Scientist: The target is a nickel-responsive regulator from an unclassified Candidatus Bathyarchaeota, possibly one domain of it: MRAAQKYKTVAIPVKLWDEISRVVEASGVYNNEAEFIRDAIRSKLGEVSIVTMRGIPEEKVEEEIINYIRERGKAYPSDITADLGIPYFTVTGVIQKLVEKGTLEPAEER

The starting binder is an antibody Fv: VH: EVQLVESGGGLVQPGGSLRLSCAASGFSLGDYGIHWVRQAPGQGLEWVAYISLFLRKTSYADSVKGRFTISADTSKNTAYLQMNSLRAEDTAVYYCARGSGIFQIAGSGPALKYWGQGTLVTVSS VL: DIQMTQSPSSLSASVGDRVTITCRASQSIGDYLAWYQQKPGKAPKLLIYSASSLQSGVPSRFSGSRSGTDFTLTISSLQPEDFATYYCQQSDSVNFIYTFGQGTKVEIK

Backbone model:
């Protein structure tokens, strides 16, 4: 089934684009500049969401996510957002950090 | 519903290059990682490479480091394996397999449930 | 990379036999081991993950166990459809490196 295509465009200054191109070539992870840009935007959204969450310190958010996963055994990032009301890109950013630390890992689906 | 389809295999000369594709459906490569695993004729399985855009992680078997590059494009929901400086011993059926998109407390490790049907690469004069 | 050594490389058995396949890791890997079945011309099929957890839809005659760095796949009563090659595979969730054993071909007499 073909999914609906929902994309917007933005102009990128040439000097900035050239810097992105150099990173894409050097890293080898990104297939093209667009994939790098999408990843950078997701990262920034996670940072901004953390900064704008009032009344909940970052380490408290980590603790809540860990406890949620411990209680349920495993979880998708979207389940955590739905059940705890933590913005999605904050959840993904915390999970990325916890995997890097060795606290969390990918799990096999049932 | 989860499907992986490899393509891009074929005959190539030693020292040549080839790019394999792994088209994914039923899930997003933004959320799930992809592995490449190969099997030489009459031989066992050999893990080749891994990518997760979610985790910002790539990894490679020592046998292919510096020659192979794994990448992914979420707009096409396709992963790629760029193979350079090919050798006769790279002759194999190349499978892609889906990594995991769900997370747990560390200690048990994931496994590869979903596989494609493979694409044949032959490196021969 | 961690080396995974399977034994035996092949075996022949009769329907109803108990079959045991062993996989040894070159260093400690905890429970980070999976077992796969592969039939000719097909992609591998996951049987066991986390050393001993049975994948959904896999018959209960299959089981996995660990003793230190030695891992065992057991088929309690071999069936005609179990003719296949079996692979162990370790996962390293820190470095995201994966290694397969050499495989064990099981032939039905």

Where do they meet?

Colleague: CDR-H3 runs along target residues Thr103 to Glu109, while CDR-H2 and the VH framework reach helices and a loop. Numbering is sequential along each chain, and residues without a VH or VL label are the target's. All structures and outcomes here are computed predictions, with no measurements behind them.

Scientist: Does VH glycine 107 to proline improve binding?

Colleague: No, a large regression is predicted. This CDR-H3 glycine hydrogen-bonds to Glu105 through its backbone, and with proline no reliable pose emerges. Proline lacks an amide hydrogen and restricts the backbone, either of which may disrupt the loop.

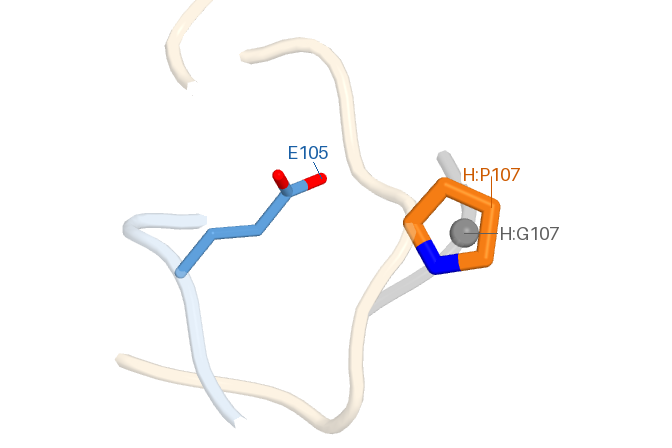
VH glycine 107 to proline beside Glu105, with the old residue gray, the new orange and the target blue. In every panel, a dashed line is a polar contact in that particular model; the discussion ignores those that don't recur across predictions.

Scientist: What happens with VH tyrosine 32 to lysine plus VH proline 110 to serine?

Colleague: Predicted binding goes up. In CDR-H1, lysine packs against Glu109 and forms a salt bridge where tyrosine offers a hydrogen bond. In CDR-H3, serine trades proline's contact with Pro106 for Ala107 and Glu108. Either replacement could be responsible. This design becomes the template, the best so far, on which new replacements are made.

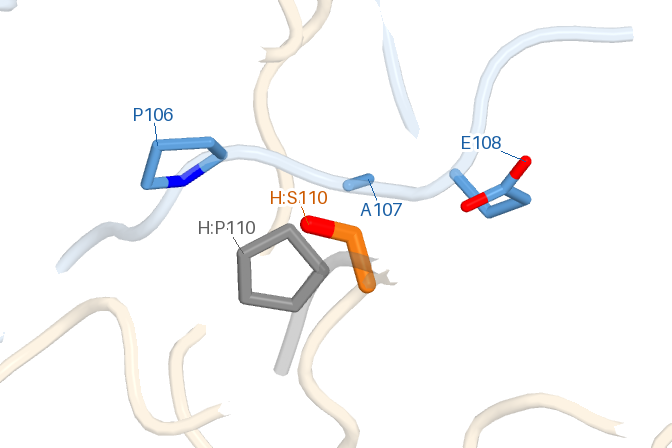
VH proline 110 to serine, with Pro106, Ala107 and Glu108.

Scientist: After VL serine 93 to glutamine, does the binder attach better?

Colleague: Yes, it is predicted to. The CDR-L3 serine only rests against Pro106, whereas glutamine hydrogen-bonds to that residue's backbone and to Glu105, probably thanks to its longer reach. The template takes this replacement.

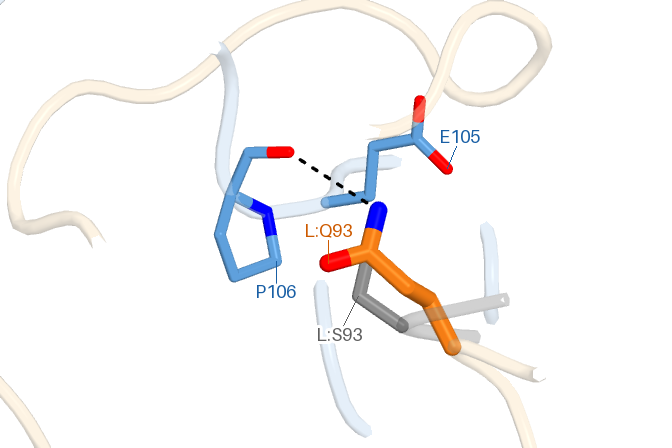
VL serine 93 to glutamine, with Glu105 and Pro106.

Scientist: Is VH glutamine 104 to arginine with VH alanine 106 to lysine an improvement?

Colleague: No, a severe computed regression. In the template these CDR-H3 residues pair backbone to backbone with Glu105 and Thr103 respectively, and glutamine also lies against Lys74. The new design has no dependable pose. Crowding or repulsion from Lys74 might be the cause.

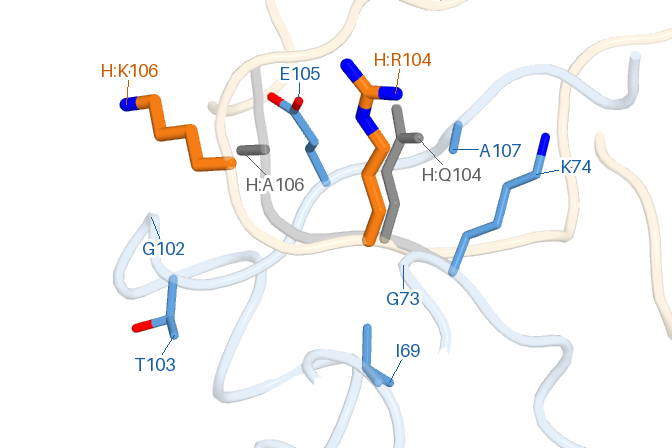
VH glutamine 104 to arginine and VH alanine 106 to lysine, near Lys74, Thr103 and Glu105.

Scientist: What does VH serine 108 to lysine do to binding?

Colleague: It is expected to rise, and lysine joins the template. Both residues bond to Glu105 through the CDR-H3 backbone, so the local contacts don't explain the gain. Positive charge may simply suit this acidic stretch.

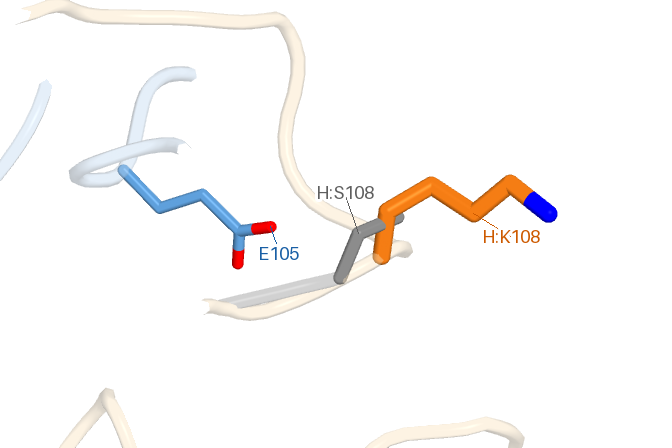
VH serine 108 to lysine, beside Glu105.

Scientist: Does the binder hold better after VH phenylalanine 54 to leucine?

Colleague: No, its predicted hold is about as before. The CDR-H2 ring nestles among Pro77, Thr92, Ile95 and Gln96, with a backbone hydrogen bond to Gln96. Leucine keeps only Thr92, suggesting the other contacts are dispensable. The template retains phenylalanine.

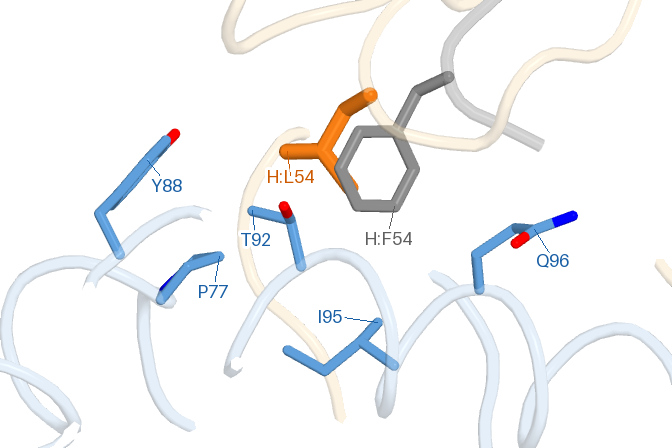
VH phenylalanine 54 to leucine, with Pro77, Thr92, Ile95 and Gln96.

Scientist: Do VH isoleucine 51 to methionine and VL tyrosine 32 to arginine improve binding?

Colleague: Yes, an improvement is predicted. In CDR-L1, arginine replaces tyrosine's hydrogen bond and packing at Glu105 with a salt bridge. In CDR-H2, methionine grazes Val29, where isoleucine has no steady contact. Charge pairing is a plausible reason, but neither replacement is tested alone. Both enter the template.

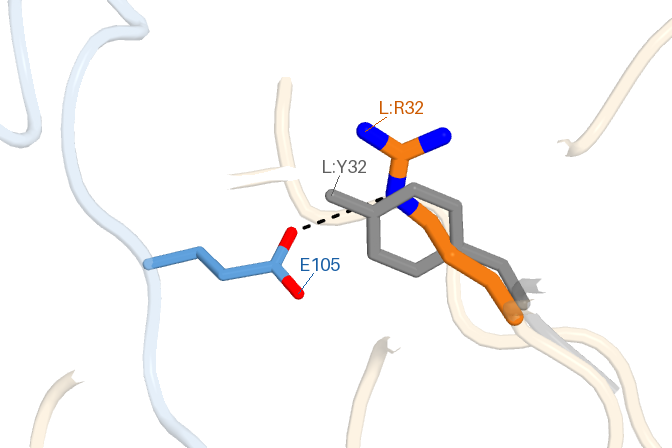
VL tyrosine 32 to arginine beside Glu105, with the old binder laid onto the new pose.

Scientist: What happens with VH glutamine 104 to proline?

Colleague: Predicted binding falls sharply. Glutamine hydrogen-bonds to Glu105 and the Pro106 backbone, while the proline design cannot be placed with confidence. Proline probably breaks the backbone pairing with Glu105, and, like arginine earlier, removes a well-fitted amide side chain.

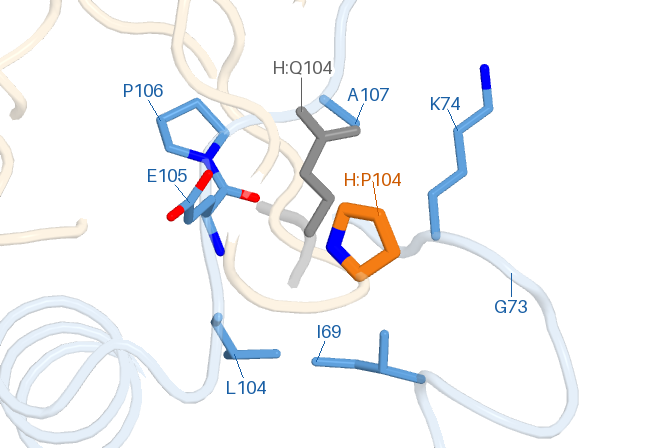
VH glutamine 104 to proline, with Lys74, Glu105, Pro106 and Ala107.

Scientist: After VH glycine 101 to lysine and VL arginine 32 to leucine, does it attach better?

Colleague: No, far less well in the prediction. The CDR-H3 lysine bonds to Tyr88 in place of glycine's backbone bond to Glu109. Leucine loses the salt bridge and merely brushes Glu105. Either loss at a glutamate could matter.

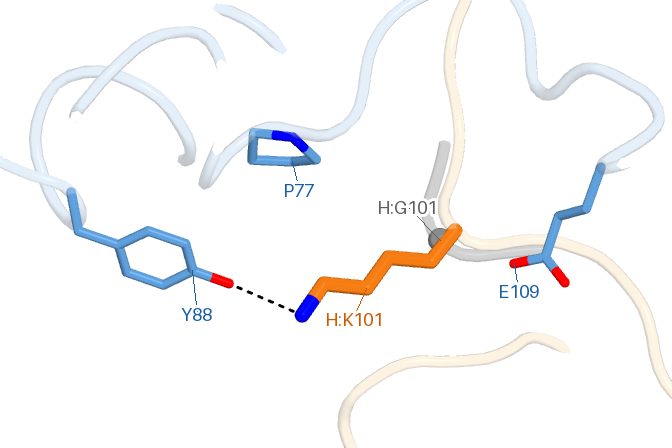
VH glycine 101 to lysine, with Pro77, Tyr88 and Glu109.

Scientist: Is VH phenylalanine 54 to asparagine with VH alanine 111 to arginine an improvement?

Colleague: No, a predicted regression. Asparagine gives up the ring's packing and hardly reaches Thr92. In CDR-H3, arginine rests on Glu108 without alanine's backbone bond to it, and approaches the like-charged Lys74. The two effects can't be separated.

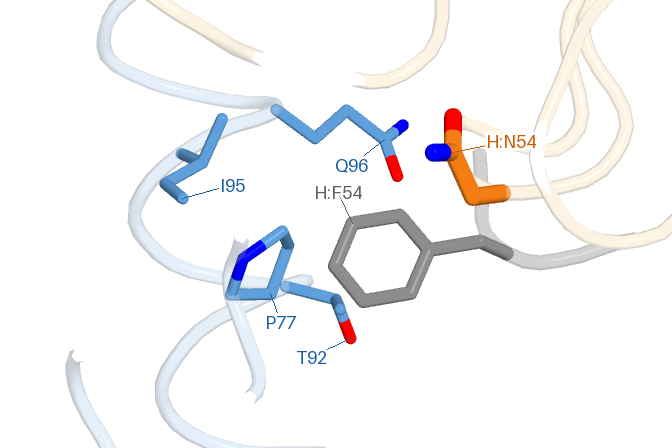
VH phenylalanine 54 to asparagine, with Pro77, Thr92, Ile95 and Gln96.

Scientist: How does binding respond to VH leucine 112 to glutamine?

Colleague: It is expected to stay put. Either CDR-H3 residue only skims Glu108, so polarity here seems to matter little. The template keeps leucine.

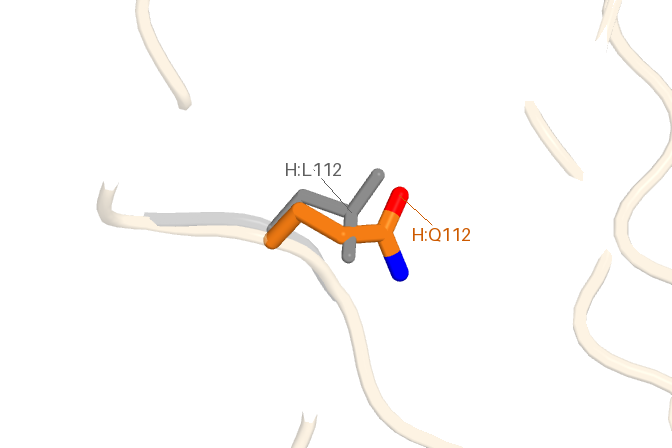
VH leucine 112 to glutamine, with no target residue near enough to draw.

Scientist: Does it attach better with VH arginine 56 to serine and VL glutamine 93 to arginine?

Colleague: No, modelled attachment weakens. The short CDR-H2 serine loses arginine's contact with the acidic Asp39 and scarcely meets Tyr30. The new VL arginine lies against Gly102, giving up glutamine's hydrogen bond and packing at Pro106. Both may contribute.

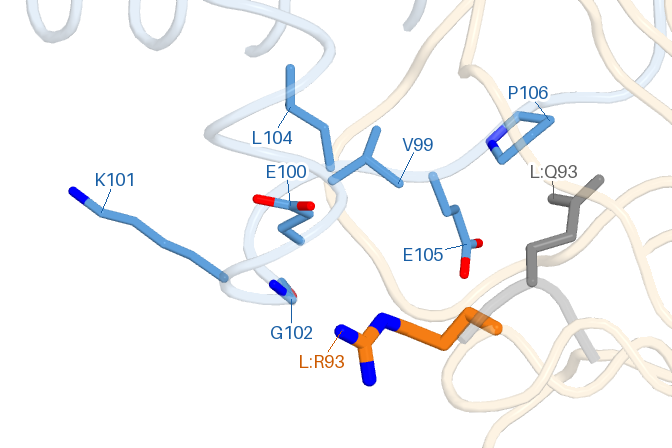
VL glutamine 93 to arginine, with Gly102, Glu105 and Pro106.

Scientist: Do VH glycine 101 to serine and VH glutamine 104 to leucine improve binding?

Colleague: No, the predicted regression is large. The template's residues bond to Glu109, Glu105 and Pro106, and this design yields no trustworthy pose. Leucine cannot make side-chain hydrogen bonds, and serine may fit poorly where glycine sits, but the cause is unresolved.

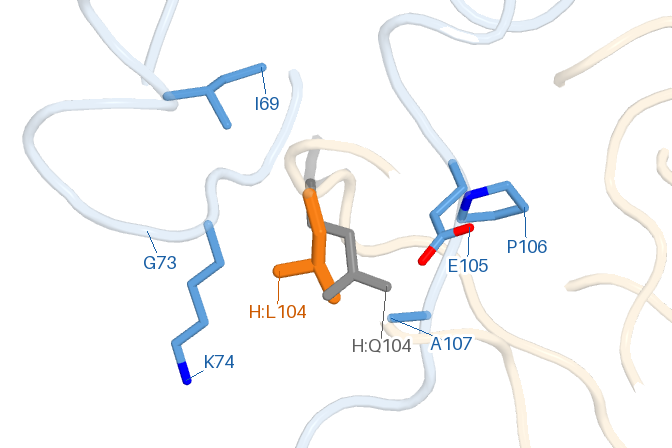
VH glutamine 104 to leucine, with Lys74, Glu105, Pro106 and Ala107.

Scientist: What happens with VH alanine 111 to leucine?

Colleague: Computed binding goes down. Like arginine at this position, leucine leans on Glu108 but loses the backbone hydrogen bond. The salt bridge from VL Arg32 to Glu105 also disappears, suggesting that bulk here shifts the surrounding loops.

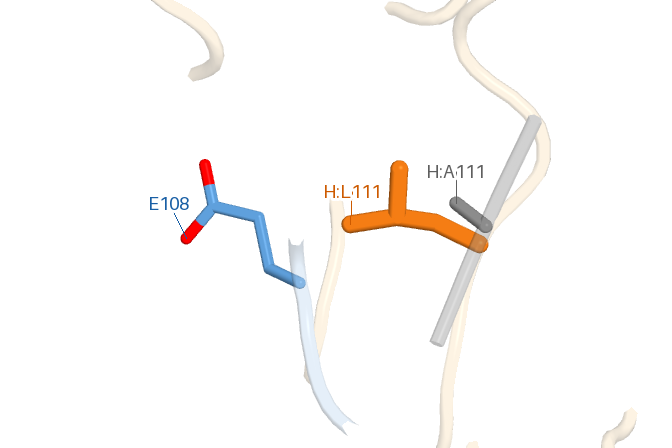
VH alanine 111 to leucine, beside Glu108.

Scientist: After VH arginine 98 to tyrosine, does the binder hold better?

Colleague: No, it is predicted to hold less well. At the base of CDR-H3, the salt bridge to Glu109 becomes a hydrogen bond, and VH Lys32 and VH Gly101 each lose a contact with that glutamate. The positive charge probably helps keep it in place.

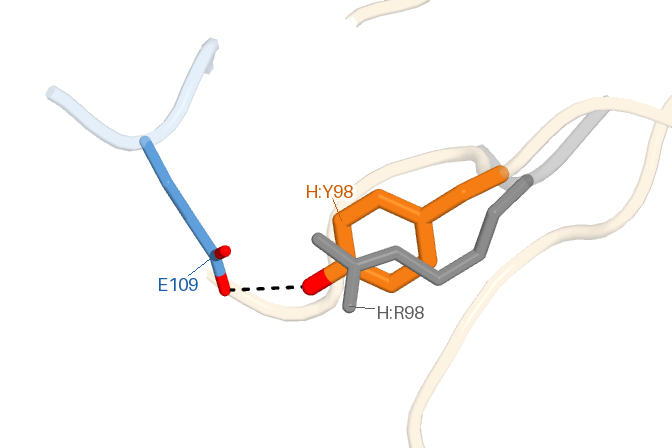
VH arginine 98 to tyrosine, beside Glu109.

Scientist: Is VH arginine 98 to tyrosine together with VH serine 100 to tyrosine an improvement?

Colleague: No, predicted binding drops far below the template's. VH Tyr98 only rests against Glu109, with no salt bridge. VH Tyr100 covers Pro106 and Ala107 but lacks serine's hydrogen bond to the Ala107 backbone. The second ring appears to deepen the loss, at least in this combination.

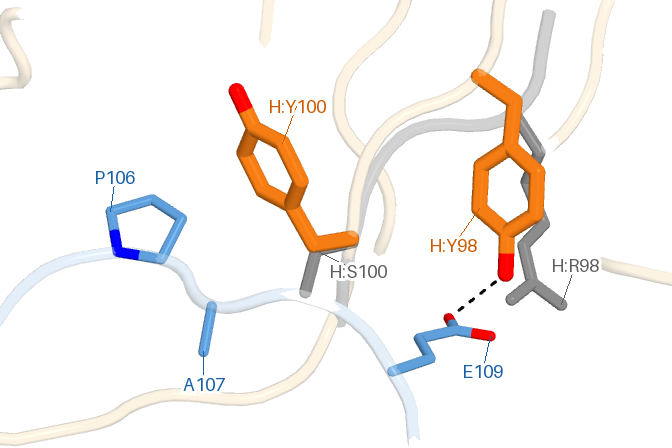
VH arginine 98 to tyrosine and VH serine 100 to tyrosine, with Pro106, Ala107 and Glu109.

Scientist: Which design is best overall?

Colleague: The template carrying VH Lys32, VH Met51, VH Lys108, VH Ser110, VL Arg32 and VL Gln93. It is predicted to bind far better than the start, with a confidently modelled interface: VH: EVQLVESGGGLVQPGGSLRLSCAASGFSLGDKGIHWVRQAPGQGLEWVAYMSLFLRKTSYADSVKGRFTISADTSKNTAYLQMNSLRAEDTAVYYCARGSGIFQIAGKGSALKYWGQGTLVTVSS VL: DIQMTQSPSSLSASVGDRVTITCRASQSIGDRLAWYQQKPGKAPKLLIYSASSLQSGVPSRFSGSRSGTDFTLTISSLQPEDFATYYCQQSDQVNFIYTFGQGTKVEIK

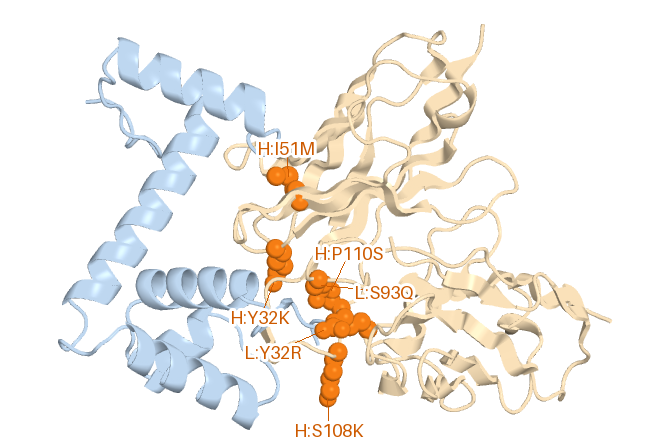
The whole final complex, target pale blue and binder pale orange, with side chains that differ from the start as orange spheres.

Scientist: What does this target want from a binder?

Colleague: The predictions favor a CDR-H3 that pairs with the target's backbone through VH Ile102, VH Phe103, VH Gln104 and VH Ala106, the first two adding hydrophobic packing. Around it they favor positive side chains near the glutamates: VH Lys32 and VH Arg98 at Glu109, and VL Arg32 and VH Lys108 by Glu105. VL Gln93 supplies a neutral hydrogen-bonding partner for the Pro106 backbone.

They also favor keeping VH Gly107 and VH Ala111 and, on evidence from paired replacements only, the small VH Ser100 and VH Gly101. VH position 54 tolerates leucine, and VH position 112 glutamine. The things to avoid are proline at VH 104 or VH 107, losing VH Gln104 or the salt bridges, and extra bulk, even positively charged, at tightly fitted positions in the loop.